# A minibinder for a Chloroflexota response regulator

Our target is a response regulator from a Chloroflexota bacterium.

Target sequence: MTTLLYVEDHPPARLLMQAIIAELTDCELITAESGAAARALLTQHTPDLYIIDLDLPDTDGLALAAALTQTHAAPVILVSAYAEAIQTDQFTHSDYVYLAKPLDPDDVAAAVRRALARH

Starting minibinder: MSSRELKLQALADEAAIAKEIYRAGPGSPEFRAALRRLIKILKIVAKYLGPEDKEEIRRRIEELEGLSDEEYREFLRYLQ

Co-folded model of the target and the binder:
């Protein structure tokens, strides 16, 4: 069973990702509403992949990605409402996969499969 | 209740994609890609809605699939 952790503060967006993952993948999705909640989940779960919204209420999504991967190494997919915001950091995080909102479900599924295949 | 939230998220995504579709203009690959993305989101979401909302979204999908690029762009002017 492959487990994905999606960190997203908007409940409707969490539900949409759950529907996308359930329809287009065989993965289990767990969700967290904040960076703090995501960190708490890592005490009880070892996700195989992180999907992190960059616009979180309590932390920078890039900082969260670094913290989560230091606790449990796994690939990262970043999600942003604005593609240009990531370009300033792309060089230092070139291994991260980026997806822009509104999400394309096929791009989400492909990004998940590609990230999991490299590990 | 969670079904209602999922429908609301799909409609919010539609509004955001509508801006991309309008900006891209009819006949472009970007217009068609954005429209296909919208239809895909609606089809996925419909599977997780209650019967009344599912039928509403199914009818909306049929409308979107039936419109020419120019017809849909004109429709979007009134949503902006």
């Amino acid at each position: 069973m492959t487990t994905l952790l999606y960190v997203e503060d908007h409940p409707p967006a969490r539900l949409l990702m759950q529907a996308i993952i359930a329809e287009l993948t065989d993965c289990e999705l767990i969700t967290a509403e904040s960076g703090a909640a995501a960190r708490a989940l890592l005490t009880q779960h070892t996700p195989d992949l992180y999907i992190i919204d960059l616009d979180l209420p309590d932390t920078d999504g890039l900082a969260l990605a670094a913290a989560l991967t230091q606790t449990h190494a796994a690939p990262v997919i970043l999600v942003s409402a604005y593609a240009e915001a990531i370009q300033t950091d792309q060089f230092t995080h070139s291994d991260y996969v980026y997806l822009a909102k509104p999400l394309d479900p096929d791009d989400v599924a492909a990004a998940v499969r590609r990230a999991l295949a490299r590990h | 209740m969670s079904s209602r939230e999922l429908k609301l998220q799909a409609l919010a995504d539609e509004a955001a994609i509508a801006k991309e579709i309008y900006r891209a203009g009819p006949g472009s690959p970007e217009f068609r890609a954005a429209l296909r993305r919208l239809i895909k989101i609606l089809k996925i979401v419909a599977k997780y809605l209650g019967p009344e909302d599912k039928e509403e979204i199914r009818r909306r999908i049929e409308e979107l699939e039936g419109l020419s690029d120019e017809e849909y762009r004109e429709f979007l002017r009134y949503l902006q």

Every structure and binding outcome that follows is a computer prediction rather than a measurement.

## Y48F

We begin in the binder's second helix, where Tyr48 rests against the target's Ala19, and remove its hydroxyl. The modelled interface is essentially unchanged. Phe48 keeps Ala19 and also reaches target Ala22, which suggests that the ring is enough here. The starting design remains the parent, our best design so far.

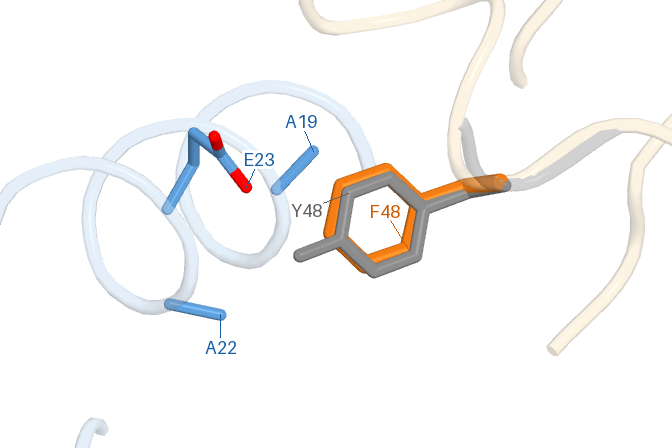
Y48F beside target Ala19, Ala22 and Glu23, with the old side chain in gray, the new one in orange and target residues in blue. Throughout, dashed lines are the polar contacts of just the one model drawn; only those that persist from model to model count as bonds in the text.

## L76A

Leu76, in the binder's fourth helix, has no lasting contact with the target. Trimming it to alanine is predicted to stabilize the complex, and this mutant becomes the parent. Ala76 does not touch the target either, so the contacts offer no explanation.

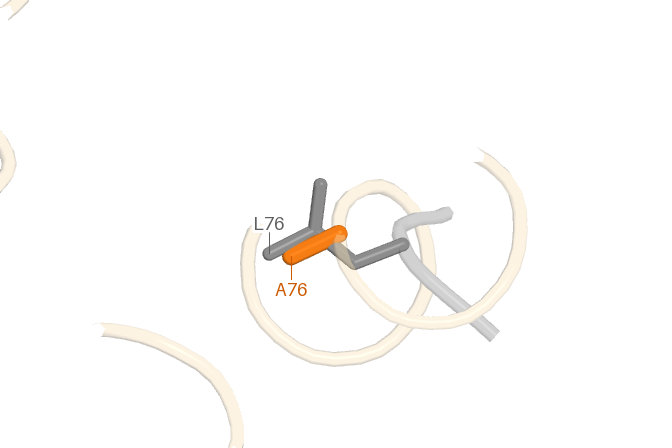
L76A, with no target residue near enough to draw.

## L8E

Next, Leu8, which is in the binder's first helix but does not engage the target, becomes glutamate. The modelled interface improves, and we carry the mutation forward. Glu8 gains no partner on the target. A charged side chain may simply suit this position better than a greasy one.

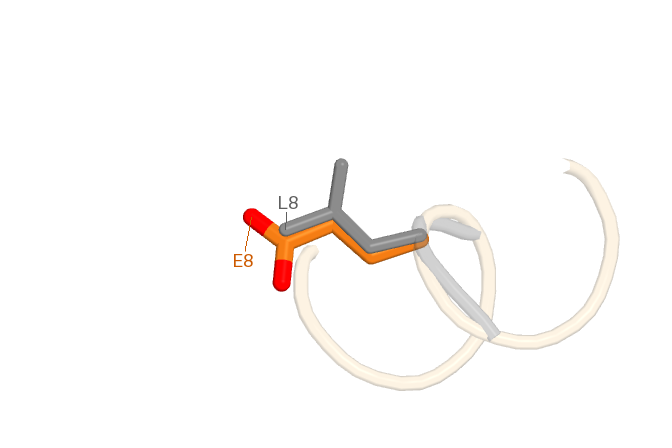
L8E, with no target residue in range.

## I17V

Further along that helix, Ile17 leans on Pro102 in a target loop. Valine shortens it by one carbon, and the modelled interface deteriorates sharply.

Val17 only grazes the proline. Elsewhere, binder Gln9 and Arg37 lose their hydrogen bonds to the backbone of target Ala13 and Pro102, respectively, and binder Lys40 leaves target Leu24. New contacts, including a salt bridge from Lys40 to target Asp104, do not compensate. Isoleucine's reach probably helps seat the whole binder, and we keep it.

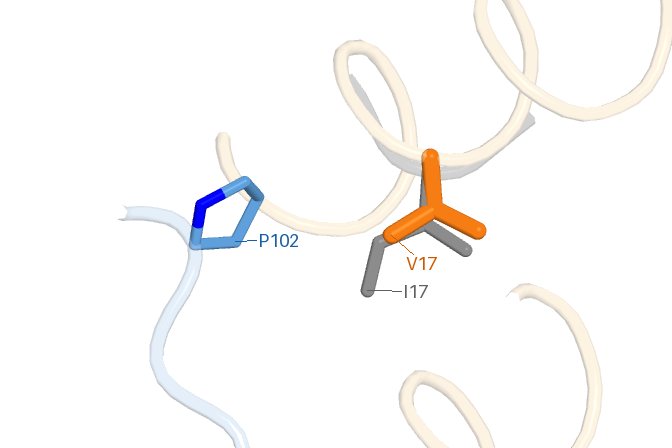
I17V next to target Pro102.

## D13E

One turn back, binder Asp13 also lies against target Pro102. Glutamate keeps the charge and adds a methylene. This is predicted to destabilize the complex severely, so Asp13 stays.

Glu13 contacts target Leu16 instead of the proline, and binder Gln9 loses its hydrogen bond to target Ala13. The longer side chain seems to fit poorly and to disturb its neighbour.

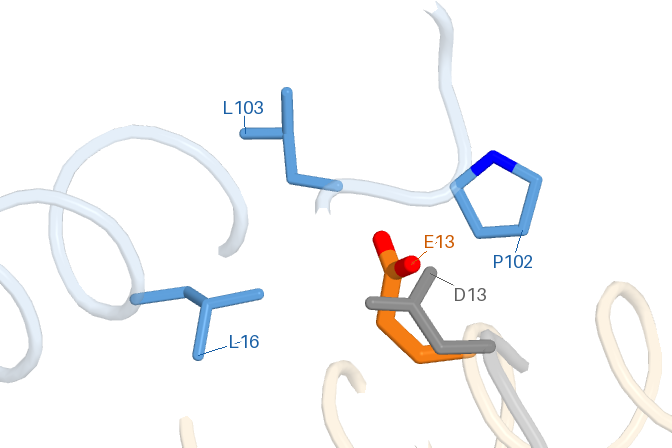
D13E with target Leu16, Pro102 and Leu103.

## K40Y

In the binder's second helix, Lys40 touches target Leu24 and Pro105 and forms a salt bridge with Asp106. With tyrosine in its place, the modelled interface deteriorates drastically, and the parent stands.

The mutant cannot be placed reliably on the target, so we have no new contacts to read. A bulky, neutral ring presumably cannot replace a flexible chain that ends in a positive charge.

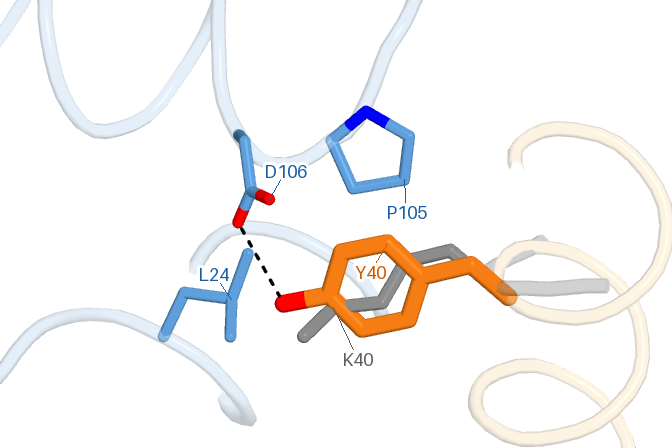
K40Y with target Leu24, Pro105 and Asp106.

## A16D/R36W/R37D/K40V

Now several binder positions change together. Ala16 touches target Pro102, while Arg36 has no regular partner. Arg37 hydrogen-bonds to the Pro102 backbone and lies along target Leu103 and Asp104, and Lys40 has the contacts we just saw.

The combination is predicted to destabilize the complex greatly, and we discard it. No dependable binding mode emerges. Removing positive charges and adding negative ones near target Asp104 and Asp106 is a plausible cause, but we cannot single out one mutation.

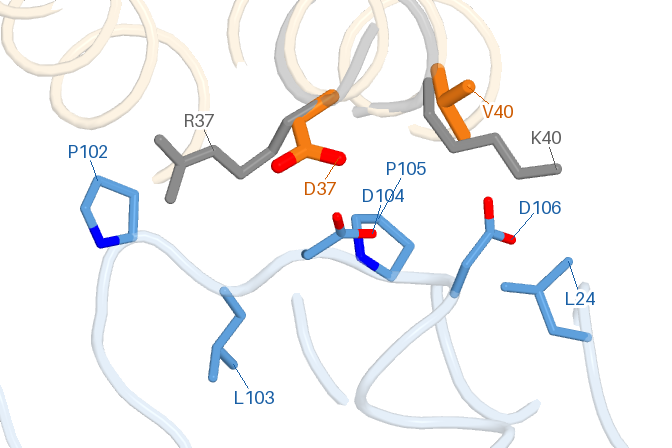
R37D/K40V laid onto the parent's pose, with target Leu24 and Pro102 through Asp106.

## E5L/K40R

Glu5, early in the binder's first helix, meets target Pro12 and Leu15. It becomes leucine, while Lys40, the partner of target Asp106, becomes arginine. The modelled interface improves, giving us a new parent.

Leu5 covers the same nonpolar patch, which should suit a hydrocarbon side chain. Arg40 keeps Pro105 and the salt bridge but lets go of Leu24, and binder Tyr48 picks up target Ala22. Either mutation, or both, could be responsible.

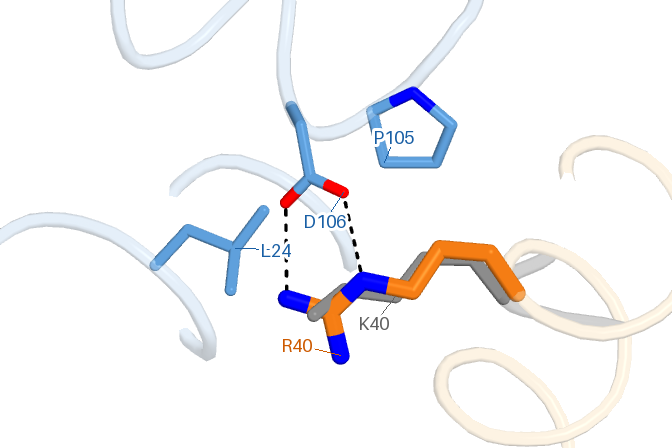
K40R with target Leu24, Pro105 and Asp106.

## L5E/R40K/G50D

This mutant reverses both of those changes, at Leu5 on target Pro12 and Leu15 and at Arg40 on Pro105 and Asp106. It also puts aspartate at Gly50, in a binder loop clear of the target. The modelled interface holds about level, so the parent is retained.

Glu5 keeps only Pro12, Lys40 regains Leu24, and Asp50 touches nothing on the target. Perhaps G50D offsets the reversal, or perhaps the advantage of Leu5 and Arg40 is not robust.

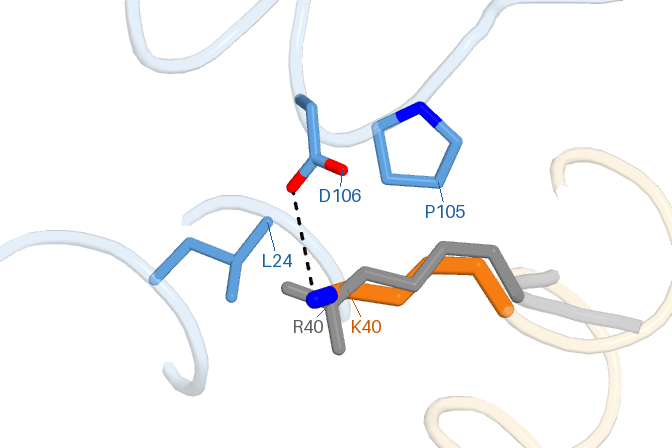
R40K with target Leu24, Pro105 and Asp106.

## I17T

We return to binder Ile17, against target Pro102, and try threonine. The mutation is predicted to destabilize the complex and is dropped.

Like valine, threonine hardly reaches the proline. Binder Arg37 still lies along the target loop but loses its backbone hydrogen bond. Both shorter residues fall behind, one nonpolar and one polar, so length is the likely common factor.

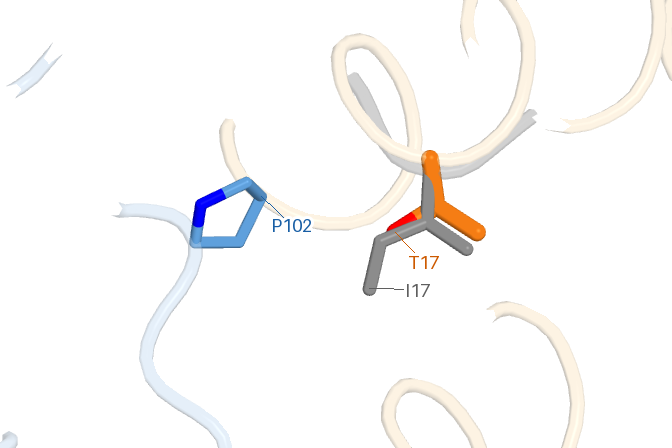
I17T next to target Pro102.

## S2N/I44V/Y48F/Y78R

Binder Ser2 brushes target Leu15, and Tyr78 is away from the interface. In the second helix, Ile44 contacts target Ala19, Glu23, Leu24 and Pro105. Tyr48 now lies across Ala19, Ala22 and Glu23, hydrogen-bonding to that glutamate's side chain and backbone. With all four replaced, the modelled interface improves, and the mutant takes over as parent.

Val44 exchanges Leu24 for target Ile20, and Phe48 covers the same residues without the hydrogen bonds. Asn2 still only skims Leu15, Arg78 stays clear, and binder Met1 gains target Ala19. The smaller valine may let the helices settle together, though no mutation can take the credit alone, and Y48F by itself was neutral earlier.

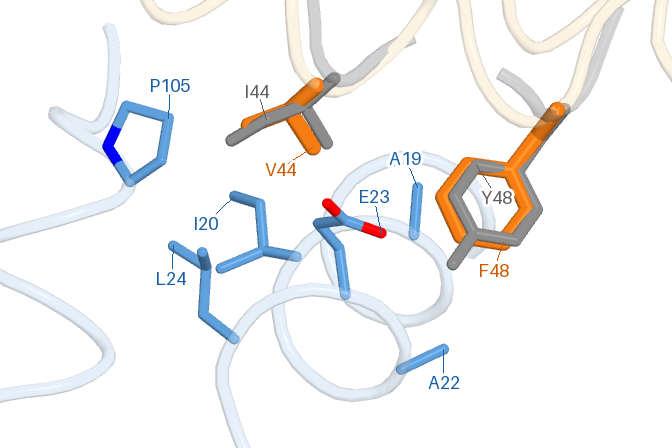
I44V/Y48F with target Ala19, Ile20, Ala22, Glu23, Leu24 and Pro105.

## L6E

Leu6, in the binder's first helix, sits on target Leu15, Leu16 and Ala19. Glutamate here is predicted to destabilize the complex profoundly, and we keep the leucine.

The model no longer settles on a trustworthy arrangement of the chains. Burying a carboxylate against this nonpolar patch would strip away its water with no compensating partner, which probably explains the loss.

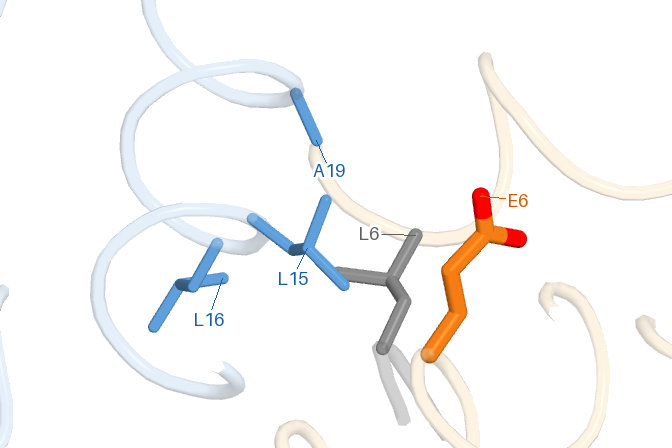
L6E laid onto the parent's pose, with target Leu15, Leu16 and Ala19.

## K7H/L42F

Binder Lys7 and Leu42 belong to the first and second helices, but neither holds a contact with the target. Changing them to histidine and phenylalanine leaves the modelled interface much as it was. The new rings stay off the target too, and the parent is unchanged.

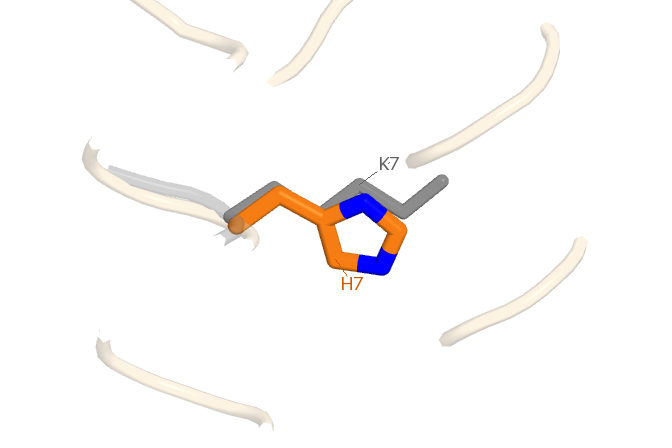
K7H, with no target residue close enough to show.

## D13Q

Back at binder Asp13, beside target Pro102, we try glutamine. The modelled interface deteriorates markedly, so aspartate remains.

Gln13 keeps the proline and reaches target Leu16, yet binder Gln9 again loses its hydrogen bond to target Ala13. Glutamate and glutamine differ in charge but share the extra methylene, which points to length as the problem.

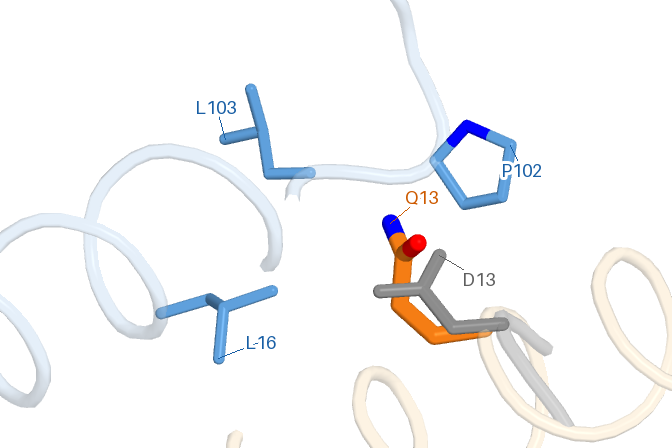
D13Q with target Leu16, Pro102 and Leu103.

## E20L/R37H/R40I/K47G

In this parent, binder Glu20 is at the fringe of target Pro102, and Arg37 rests on Asp104. Arg40 contacts Pro105 and pairs with Asp106, while Lys47 forms a salt bridge with target Glu23. Replacing all four is predicted to destabilize the complex heavily, and none is kept.

There is no credible docked structure to inspect. The mutant gives up the positive charges facing the target's acidic residues, a likely cause, although glycine could also loosen the helix.

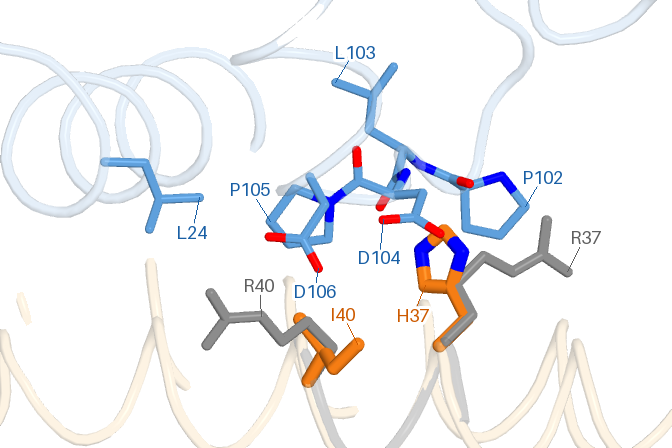
R37H/R40I laid onto the parent's pose, with target Leu24 and Pro102 through Asp106.

## K54R

Lys54, in the binder's third helix, stands apart from the target. Arginine makes no appreciable difference to the modelled interface. It preserves the charge and finds no target partner, so we stay with the parent.

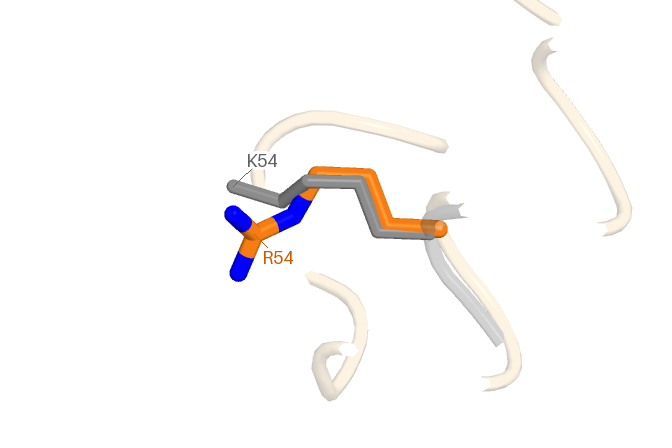
K54R, with no target residue nearby to draw.

## A33S/L35G/F75W

Ala33 and Leu35 are in the binder's second helix and Phe75 is in its fourth, all without sustained target contact. Together, these mutations are predicted to stabilize the complex, and we adopt them. None of the new residues engages the target. A shift in the binder's own packing is possible, but the contacts do not explain the gain.

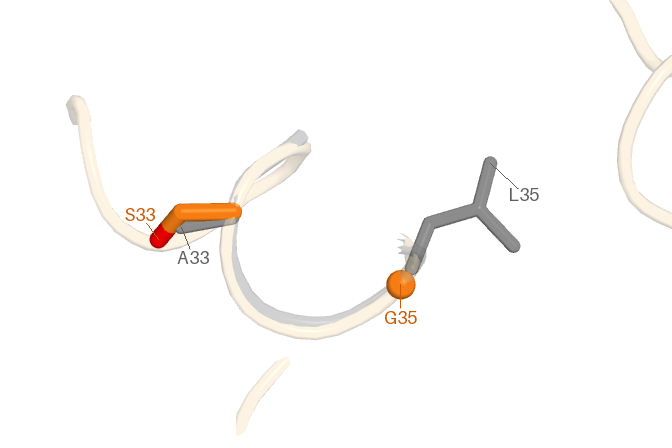
A33S/L35G, with no target residue within drawing range.

## What this target wants

That last mutant is the best overall. Its interface is predicted with confidence and is far better in the model than the one we started from. It carries S2N/E5L/L8E/A33S/L35G/K40R/I44V/Y48F/F75W/L76A/Y78R.

Final sequence: MNSRLLKEQALADEAAIAKEIYRAGPGSPEFRSAGRRLIRILKVVAKFLGPEDKEEIRRRIEELEGLSDEEYREWARRLQ

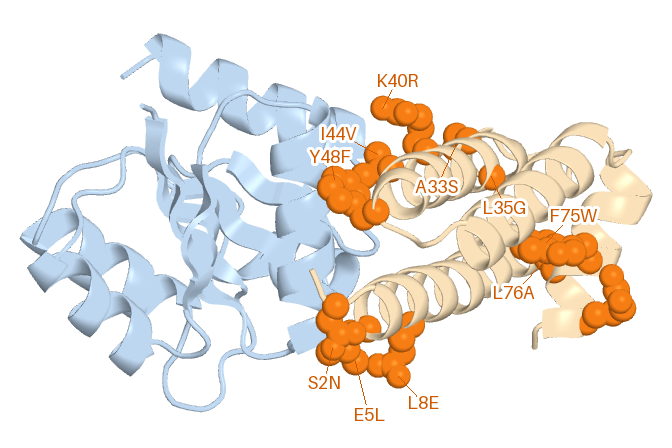
The final complex, with the target in pale blue, the binder in pale orange and side chains that differ from the start as orange spheres.

The predictions favor a binder whose first two helices cover a largely nonpolar surface and meet its acidic edge with positive charge. In the first helix, they favor leucine at position 6 over target Leu15, Leu16 and Ala19, and less decisively at position 5. Gln9 should keep its hydrogen bond to the backbone of target Ala13. Around target Pro102, the preferred arrangement is a short Asp13, a small Ala16 and a full-length Ile17.

In the second helix, the model favors lysine or arginine at position 40, facing target Asp106. Arg37 beside target Asp104 and Lys47 beside Glu23 also look worth keeping, although they were changed only in combinations. Nonpolar Ile41 and Val44 cover target Pro105, and an aromatic ring at position 48 lies over Ala19 and Ala22 with no apparent need for a hydroxyl.

The predictions argue against a negative charge at position 6, a longer side chain at 13, a shorter one at 17, and losing the positive charge at 40. Positions away from the target also merit exploring, since several predicted gains arise there for reasons the contacts do not reveal.